# Designing a nanobody against a Burkholderiales integrase

How can a binder cover greasy side chains on a helical surface while accommodating the charged residues beside them? This site on an integrase from Burkholderiales poses that problem, with leucines and valines lying among arginines, lysines and an aspartate. All structures and outcomes here are computed rather than measured, so even a believable effect on binding remains a prediction.

Target sequence: MPPHQPARTYNSAFNTGFREWLRKVTSTTDDATKLACEQLRLEQVKKLIGDLLGAHVSDMSARDLRVYLRIVLASQIDSIREVRFECFDLMCRKISEPVAVRQLQTLDTLIA

Starting nanobody: EVQLVESGGGLVQPGGSLRLSCAASGSISSSGFMAWYRQAPGKGRELVAGILLPGRTFYADSVKGRFTISRDNAKNTLYLQMNSLRPEDTAVYYCAFISRESVLNGGPPYWGQGTLVTVSS

This is the structural model for those sequences.
């Protein structure tokens, strides 16, 4: 399986080290190792989104709250991919477009 | 199926305290989100405090530092400790739960019937 080439983020050292680690782990044939790698990525996405949007939960609409919950309660990376656009839109509206653009790059690295 | 029953509401003077309880029956031990909402007369329902299962708590700005949400997993009960109560806290308070599965499949949250809190001198 070819390793994913994540988009660059503003923290290029993190992405380079994470991408190299991900490539090494996913090049193994051990299914348990691949599952553990997915769970680590999933936990990092939840932390990223929790840190960015958590302060805004109390003023989210029901629809926006559901987008947030779909991410922070997700059990697999595919669930995050399914709401990528809605997550970006929510970050734009609750924080700002410049921050959302930067953080989407980090998110894309994690969900690749 | 989940049923939620709130209790602990009542009449209290400004500056007083109340503790709301939400007893949950059925299967709610999985991941999800539980919350207290309130609705004052003529107003929409607003989130007061929420808690991820497991995880983080959330509070409306108007109640931060005065209200504390907590959960007793063994008793399957959600609490809202309300201190330094103000007349503007007067509302019907509702307990809500949505499971991770319902979040994913678009299902509705479960709601209790509400408990009235009146803050008046």
């Amino acid at each position: 399986m070819p390793p994913h080439q994540p988009a660059r983020t503003y923290n290029s050292a993190f992405n380079t080290g994470f991408r190299e680690w991900l490539r090494k782990v996913t090049s193994t044939t051990d299914d348990a190792t691949k599952l553990a790698c997915e769970q680590l990525r999933l936990e990092q996405v939840k932390k990223l989104i929790g840190d960015l949007l958590g302060a805004h939960v109390s003023d989210m609409s029901a629809r926006d709250l559901r987008v947030y919950l779909r991410i922070v309660l997700a059990s697999q990376i595919d669930s995050i991919r399914e709401v990528r656009f809605e997550c970006f839109d929510l970050m734009c509206r609750k924080i700002s477009e410049p921050v959302a653009v930067r953080q989407l790059q980090t998110l894309d690295t994690l969900i690749a | 199926e989940v049923q939620l029953v709130e209790s602990g509401g009542g009449l209290v003077q400004p500056g007083g305290s109340l503790r709301l309880s939400c007893a949950a029956s059925g299967s709610i031990s999985s991941s999800g989100f539980m919350a207290w909402y309130r609705q004052a007369p003529g107003k929409g329902r607003e989130l007061v405090a929420g808690i991820l299962l497991p995880g983080r708590t959330f509070y409306a700005d108007s109640v931060k530092g005065r209200f504390t949400i907590s959960r007793d997993n063994a008793k399957n009960t959600l609490y809202l400790q309300m201190n330094s109560l103000r007349p503007e806290d007067t509302a019907v308070y509702y307990c809500a739960f949505i499971s991770r599965e319902s979040v994913l499949n678009g299902g509705p949250p479960y709601w209790g019937q509400g408990t009235l809190v009146t803050v008046s001198s």

Numbering runs sequentially along each chain, not by an antibody scheme. Every substitution is in the nanobody, and each candidate is compared with the baseline, the best design so far.

1. What does p.Phe33Tyr do in CDR1? Prediction: It comes out far behind the starting design. Phe33 rests against target Leu69, whereas the tyrosine candidate cannot be placed reliably on the target. The added hydroxyl may be poorly accommodated in a close, nonpolar contact.

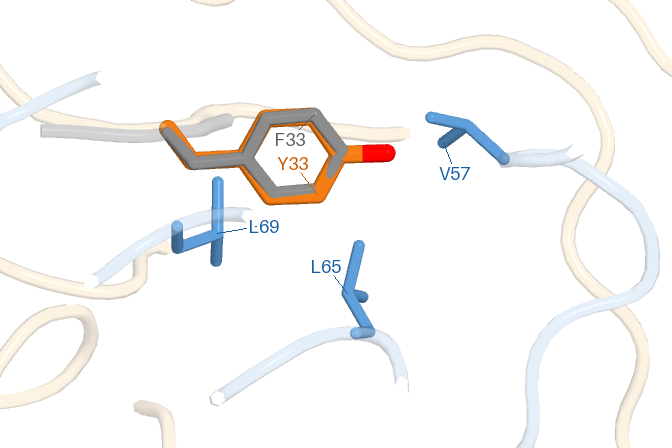
Substitution p.Phe33Tyr is overlaid on the baseline pose near target Val57, Leu65 and Leu69, with the old side chain gray, the new one orange and target residues blue. These views use one predicted model apiece and draw its polar contacts as dashes; the text counts only contacts that most of the models share.

2. How does p.Ser102Gln fare in CDR3? Prediction: It comes out ahead and becomes the baseline. Serine and glutamine both hydrogen-bond to target Arg66 through the backbone, so the contacts do not explain the advantage of the longer side chain.

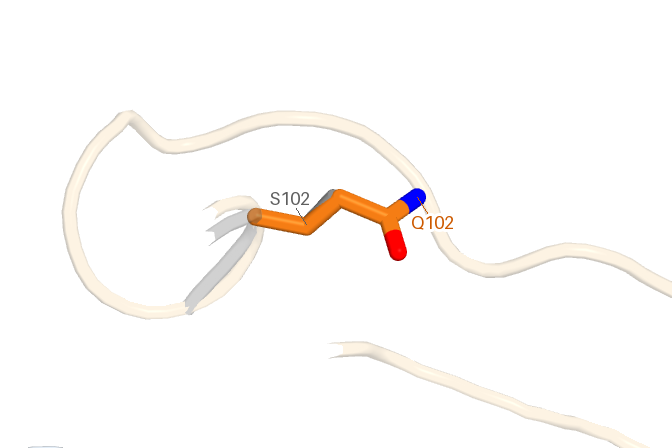
Substitution p.Ser102Gln is shown with no target residue close enough to draw.

3. What follows from p.Phe33Trp in CDR1? Prediction: Binding is expected to be greatly impaired. Phenylalanine's contact with target Leu69 gives way to an uncertain binding arrangement. Both tryptophan and tyrosine add bulk and a polar group, and this position may tolerate neither.

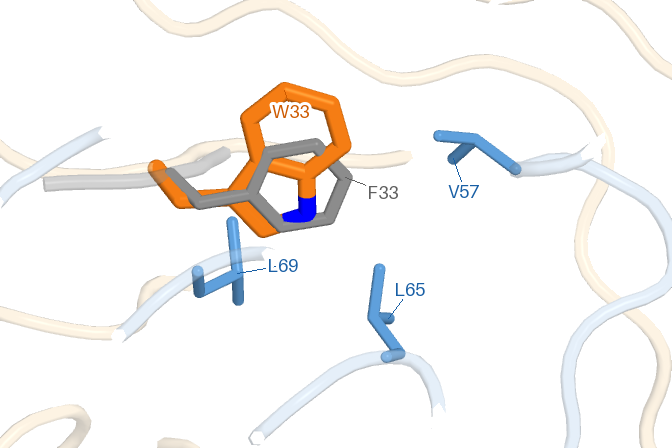
Substitution p.Phe33Trp is overlaid on the baseline pose beside target Val57, Leu65 and Leu69.

4. How does p.Phe58Leu affect CDR2's contribution? Prediction: The candidate falls far behind. Phe58 lies against target Gly54, Val57 and Tyr68, but with leucine no dependable complex emerges. Hydrophobicity alone seems insufficient, perhaps because a flat ring better covers the shallow surface that glycine leaves on a helix.

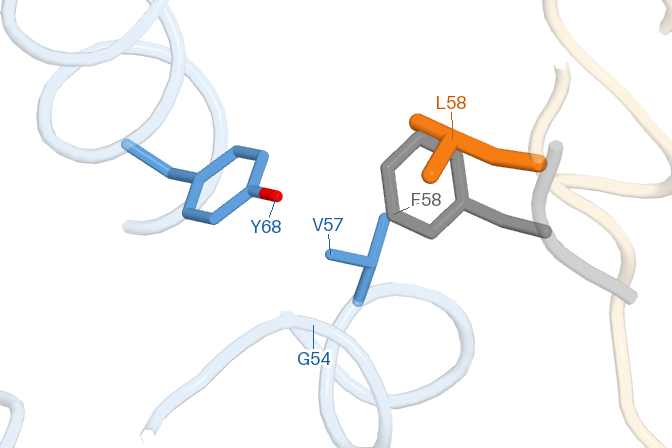
Substitution p.Phe58Leu appears with target Gly54, Val57 and Tyr68.

5. What about p.Phe58Tyr at the same position? Prediction: It is predicted to improve binding, and joins Gln102 in the baseline. Tyrosine preserves the ring's contacts with target Gly54, Val57 and Tyr68 and adds a hydrogen bond to Tyr68. That bond, gained without sacrificing packing, probably accounts for the advantage.

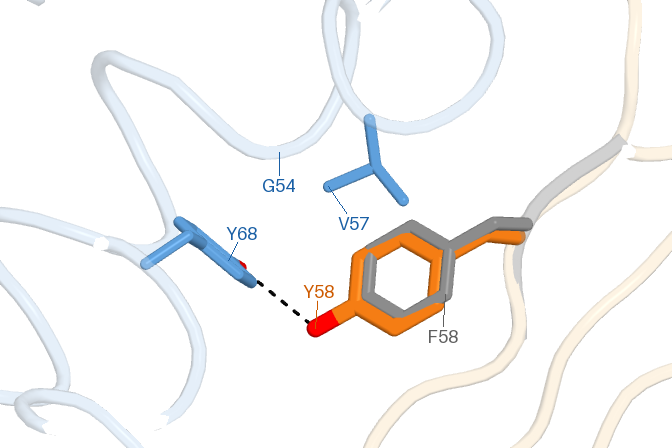
Substitution p.Phe58Tyr appears with target Gly54, Val57 and Tyr68.

6. Where does p.Val103Pro in CDR3 leave the design? Prediction: It comes out behind. Val103 nestles against target Leu69 and Arg70 and makes a backbone hydrogen bond to Arg66, while proline only grazes Arg66 and Arg70. Binder Gln102 also loses its backbone bond to target Arg66, and binder Arg56 loses its salt bridge with target Asp51. New packing, of binder Phe33 against target Val57 and Leu65 and of binder Ile98 against Leu65, apparently fails to compensate. Proline's constrained backbone may reshape the loop.

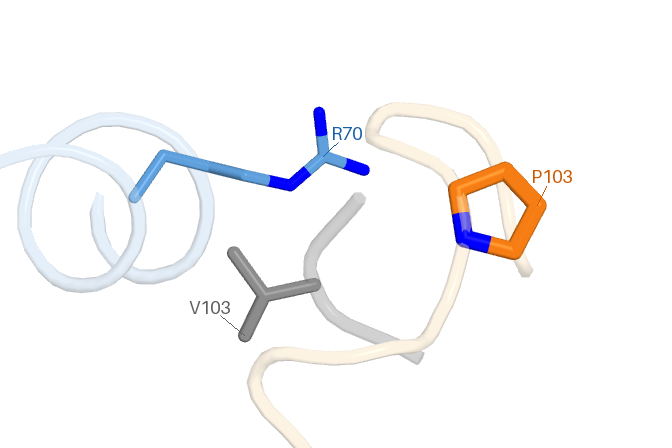
Substitution p.Val103Pro is shown near target Arg70, with the earlier binder overlaid on the candidate's pose.

7. What is the effect of p.Val103Glu? Prediction: It is expected to impair binding severely. Valine's contacts with target Arg66, Leu69 and Arg70 give way to a complex too uncertain to interpret. Although the nearby arginines could in principle pair with glutamate, putting a charge against Leu69 probably costs more than it returns.

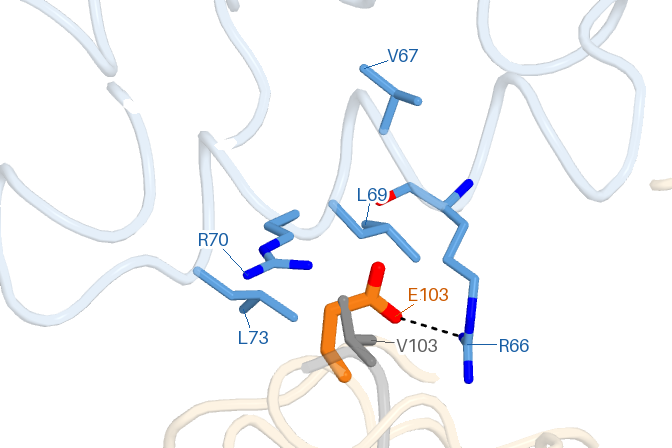
Substitution p.Val103Glu appears with target Arg66, Val67, Leu69, Arg70 and Leu73.

8. How does p.Tyr58Asp in CDR2 compare with the baseline? Prediction: It lands far behind. Tyrosine covers target Gly54, Val57 and Tyr68 and hydrogen-bonds to the last, while the aspartate candidate has no trustworthy placement. A short, charged side chain likely cannot replace the ring's surface, and is costly to remove from water.

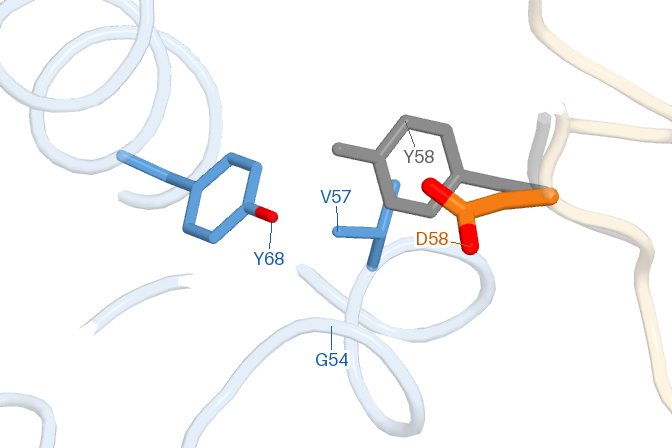
Substitution p.Tyr58Asp is overlaid on the baseline pose beside target Gly54, Val57 and Tyr68.

9. What happens with p.Tyr58Gly? Prediction: Modelled binding is greatly impaired. The side chain that meets target Gly54, Val57 and Tyr68 is gone, and the nanobody's position becomes uncertain. Together with leucine and aspartate, glycine suggests that this position depends on an aromatic ring.

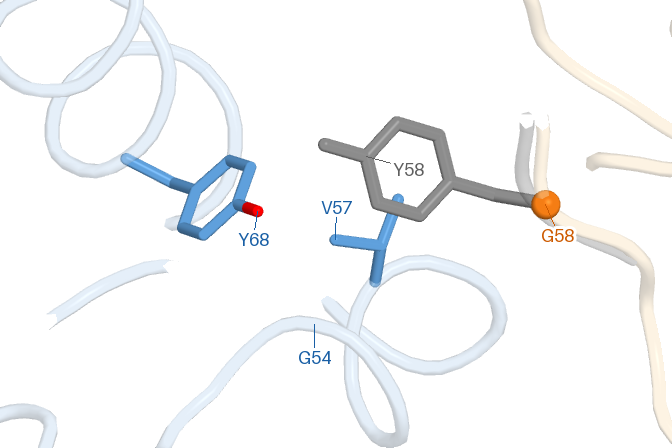
Substitution p.Tyr58Gly is overlaid on the baseline pose beside target Gly54, Val57 and Tyr68.

10. What does p.Gly32Asn do in CDR1? Prediction: The candidate comes out behind. Both residues only brush target Leu73, and binder Arg100 gains packing against target Ala74 and Ser75. These contacts do not explain the setback, though the loop may need glycine's small size or backbone freedom.

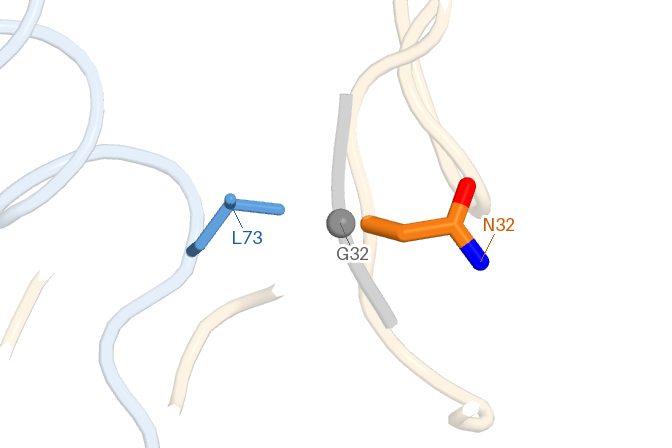
Substitution p.Gly32Asn is shown beside target Leu73.

11. How does p.Gly32Tyr fare? Prediction: It finishes far behind the baseline. Tyrosine, like glycine, hardly reaches target Leu73, but the nanobody now sits differently on the target. Accommodating a large ring may disturb the surrounding interface.

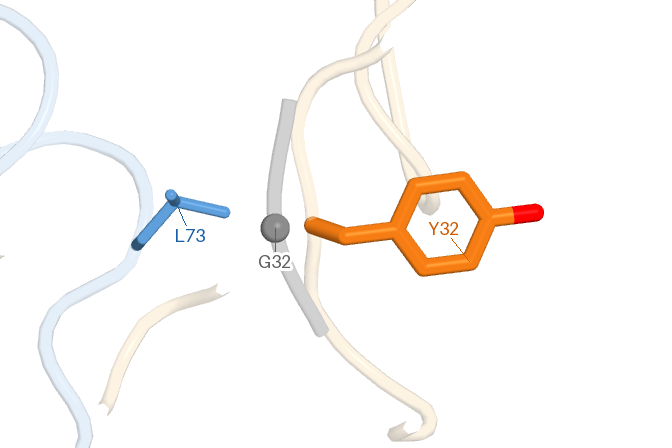
Substitution p.Gly32Tyr is shown beside target Leu73.

12. And what of p.Gly32Pro? Prediction: It is predicted to impair binding greatly. Glycine makes a glancing contact with target Leu73, whereas proline yields no credible docking arrangement. All three replacements add bulk and restrict the backbone, suggesting that Gly32 matters through loop shape.

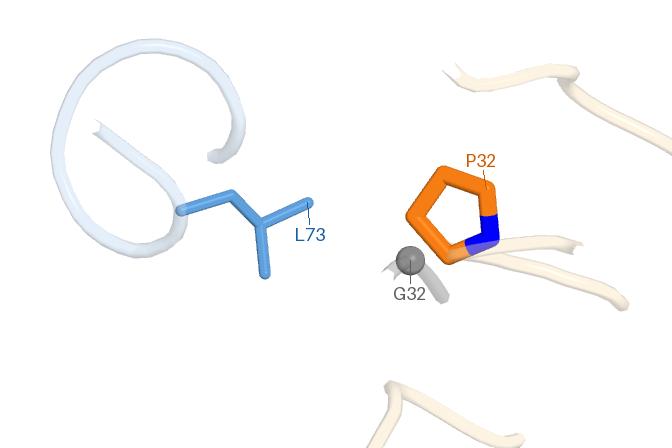
Substitution p.Gly32Pro is shown beside target Leu73.

13. What follows from p.Tyr59Trp in CDR2? Prediction: It comes out about level, and the baseline keeps Tyr59. Either ring merely skims target Ser58, so the larger one probably finds little extra surface to cover.

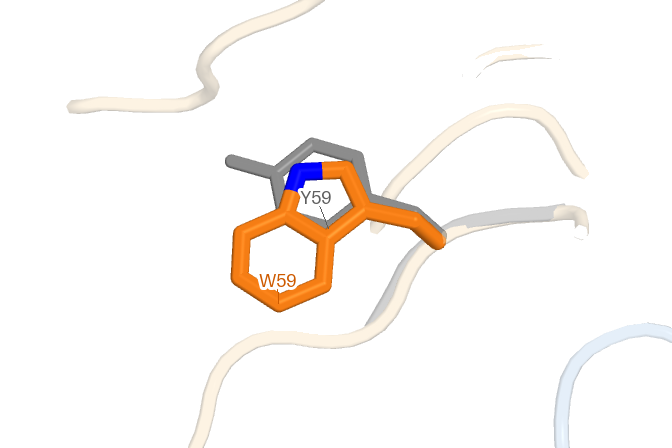
Substitution p.Tyr59Trp is shown with no target residue close enough to draw.

14. Where does p.Leu52Ile in CDR2 leave the design? Prediction: It drops far behind. Both isomers sit against target Val72 and Leu73, so the contacts alone offer no explanation. Isoleucine branches closer to the backbone, which may spoil the detailed fit or strain the loop.

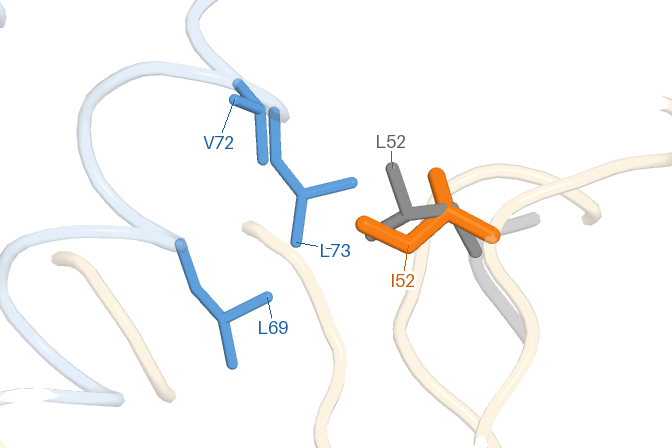
Substitution p.Leu52Ile appears with target Leu69, Val72 and Leu73.

15. How does p.Leu53Ile fare at the next position? Prediction: Expected binding is essentially unchanged, and Leu53 stays. Both residues make only marginal contact with target Leu73. Branching probably matters less here because the side chain is scarcely engaged.

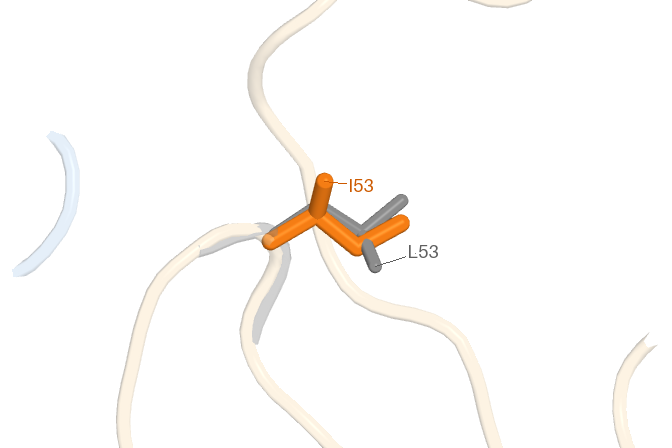
Substitution p.Leu53Ile is shown with no target residue close enough to draw.

16. What is the effect of p.Gly107Lys in CDR3? Prediction: The candidate roughly ties with the baseline and is not carried forward. The backbone hydrogen bond to target Arg66 persists, and binder Arg100 gains contact with target Ser75 without evident benefit. An interaction made through the backbone plausibly leaves room for a different side chain.

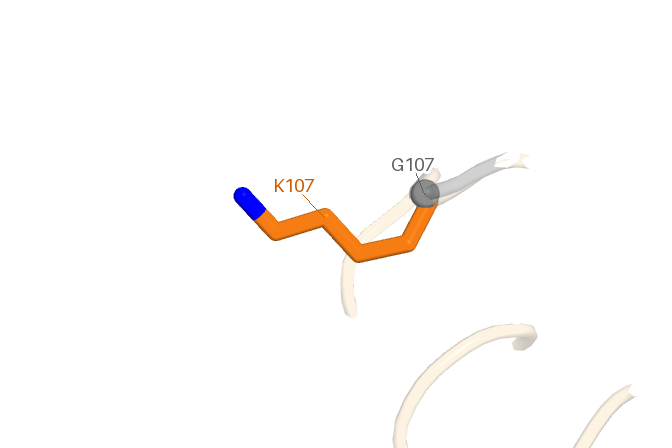
Substitution p.Gly107Lys is shown with no target residue close enough to draw.

The best design overall is candidate 5, carrying p.Phe58Tyr + p.Ser102Gln. It comes out far ahead of the starting nanobody in the prediction, with a confidently modelled interface.

Final nanobody: EVQLVESGGGLVQPGGSLRLSCAASGSISSSGFMAWYRQAPGKGRELVAGILLPGRTYYADSVKGRFTISRDNAKNTLYLQMNSLRPEDTAVYYCAFISREQVLNGGPPYWGQGTLVTVSS

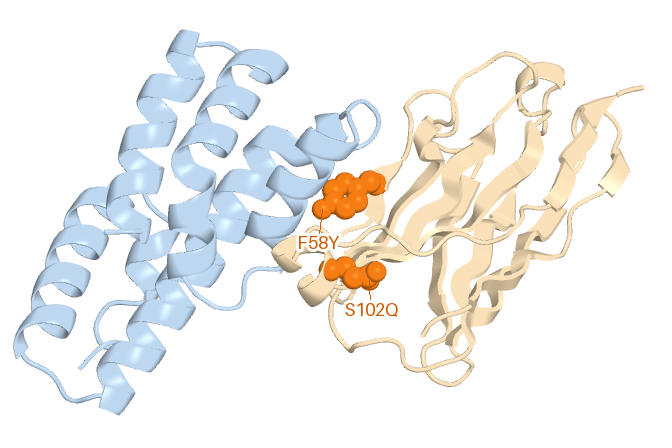
The whole final complex shows the target in pale blue and the binder in pale orange, with the side chains changed by p.Phe58Tyr + p.Ser102Gln as orange spheres.

What does this target want from a binder? The predictions favor closely fitted hydrophobic side chains against its helices: Phe33 on target Leu69, Leu52 on target Val72 and Leu73, and Val103 on target Leu69 and Arg70. Binder position 58 calls for an aromatic ring, preferably tyrosine, which also hydrogen-bonds to target Tyr68.

Polar contacts accompany this core in the model. Binder positions 102, 103 and 107 hold target Arg66 through backbone hydrogen bonds, with glutamine favored over serine at 102, and binder Arg56 pairs with target Asp51. Binder positions 53, 59 and 107 each tolerate the one substitution tried, without clear gain.

The predictions argue against enlarging the binder's Phe33, removing the ring at 58, exchanging Leu52 for isoleucine, or putting proline or glutamate at 103. They also favor keeping Gly32, even though it scarcely meets the target.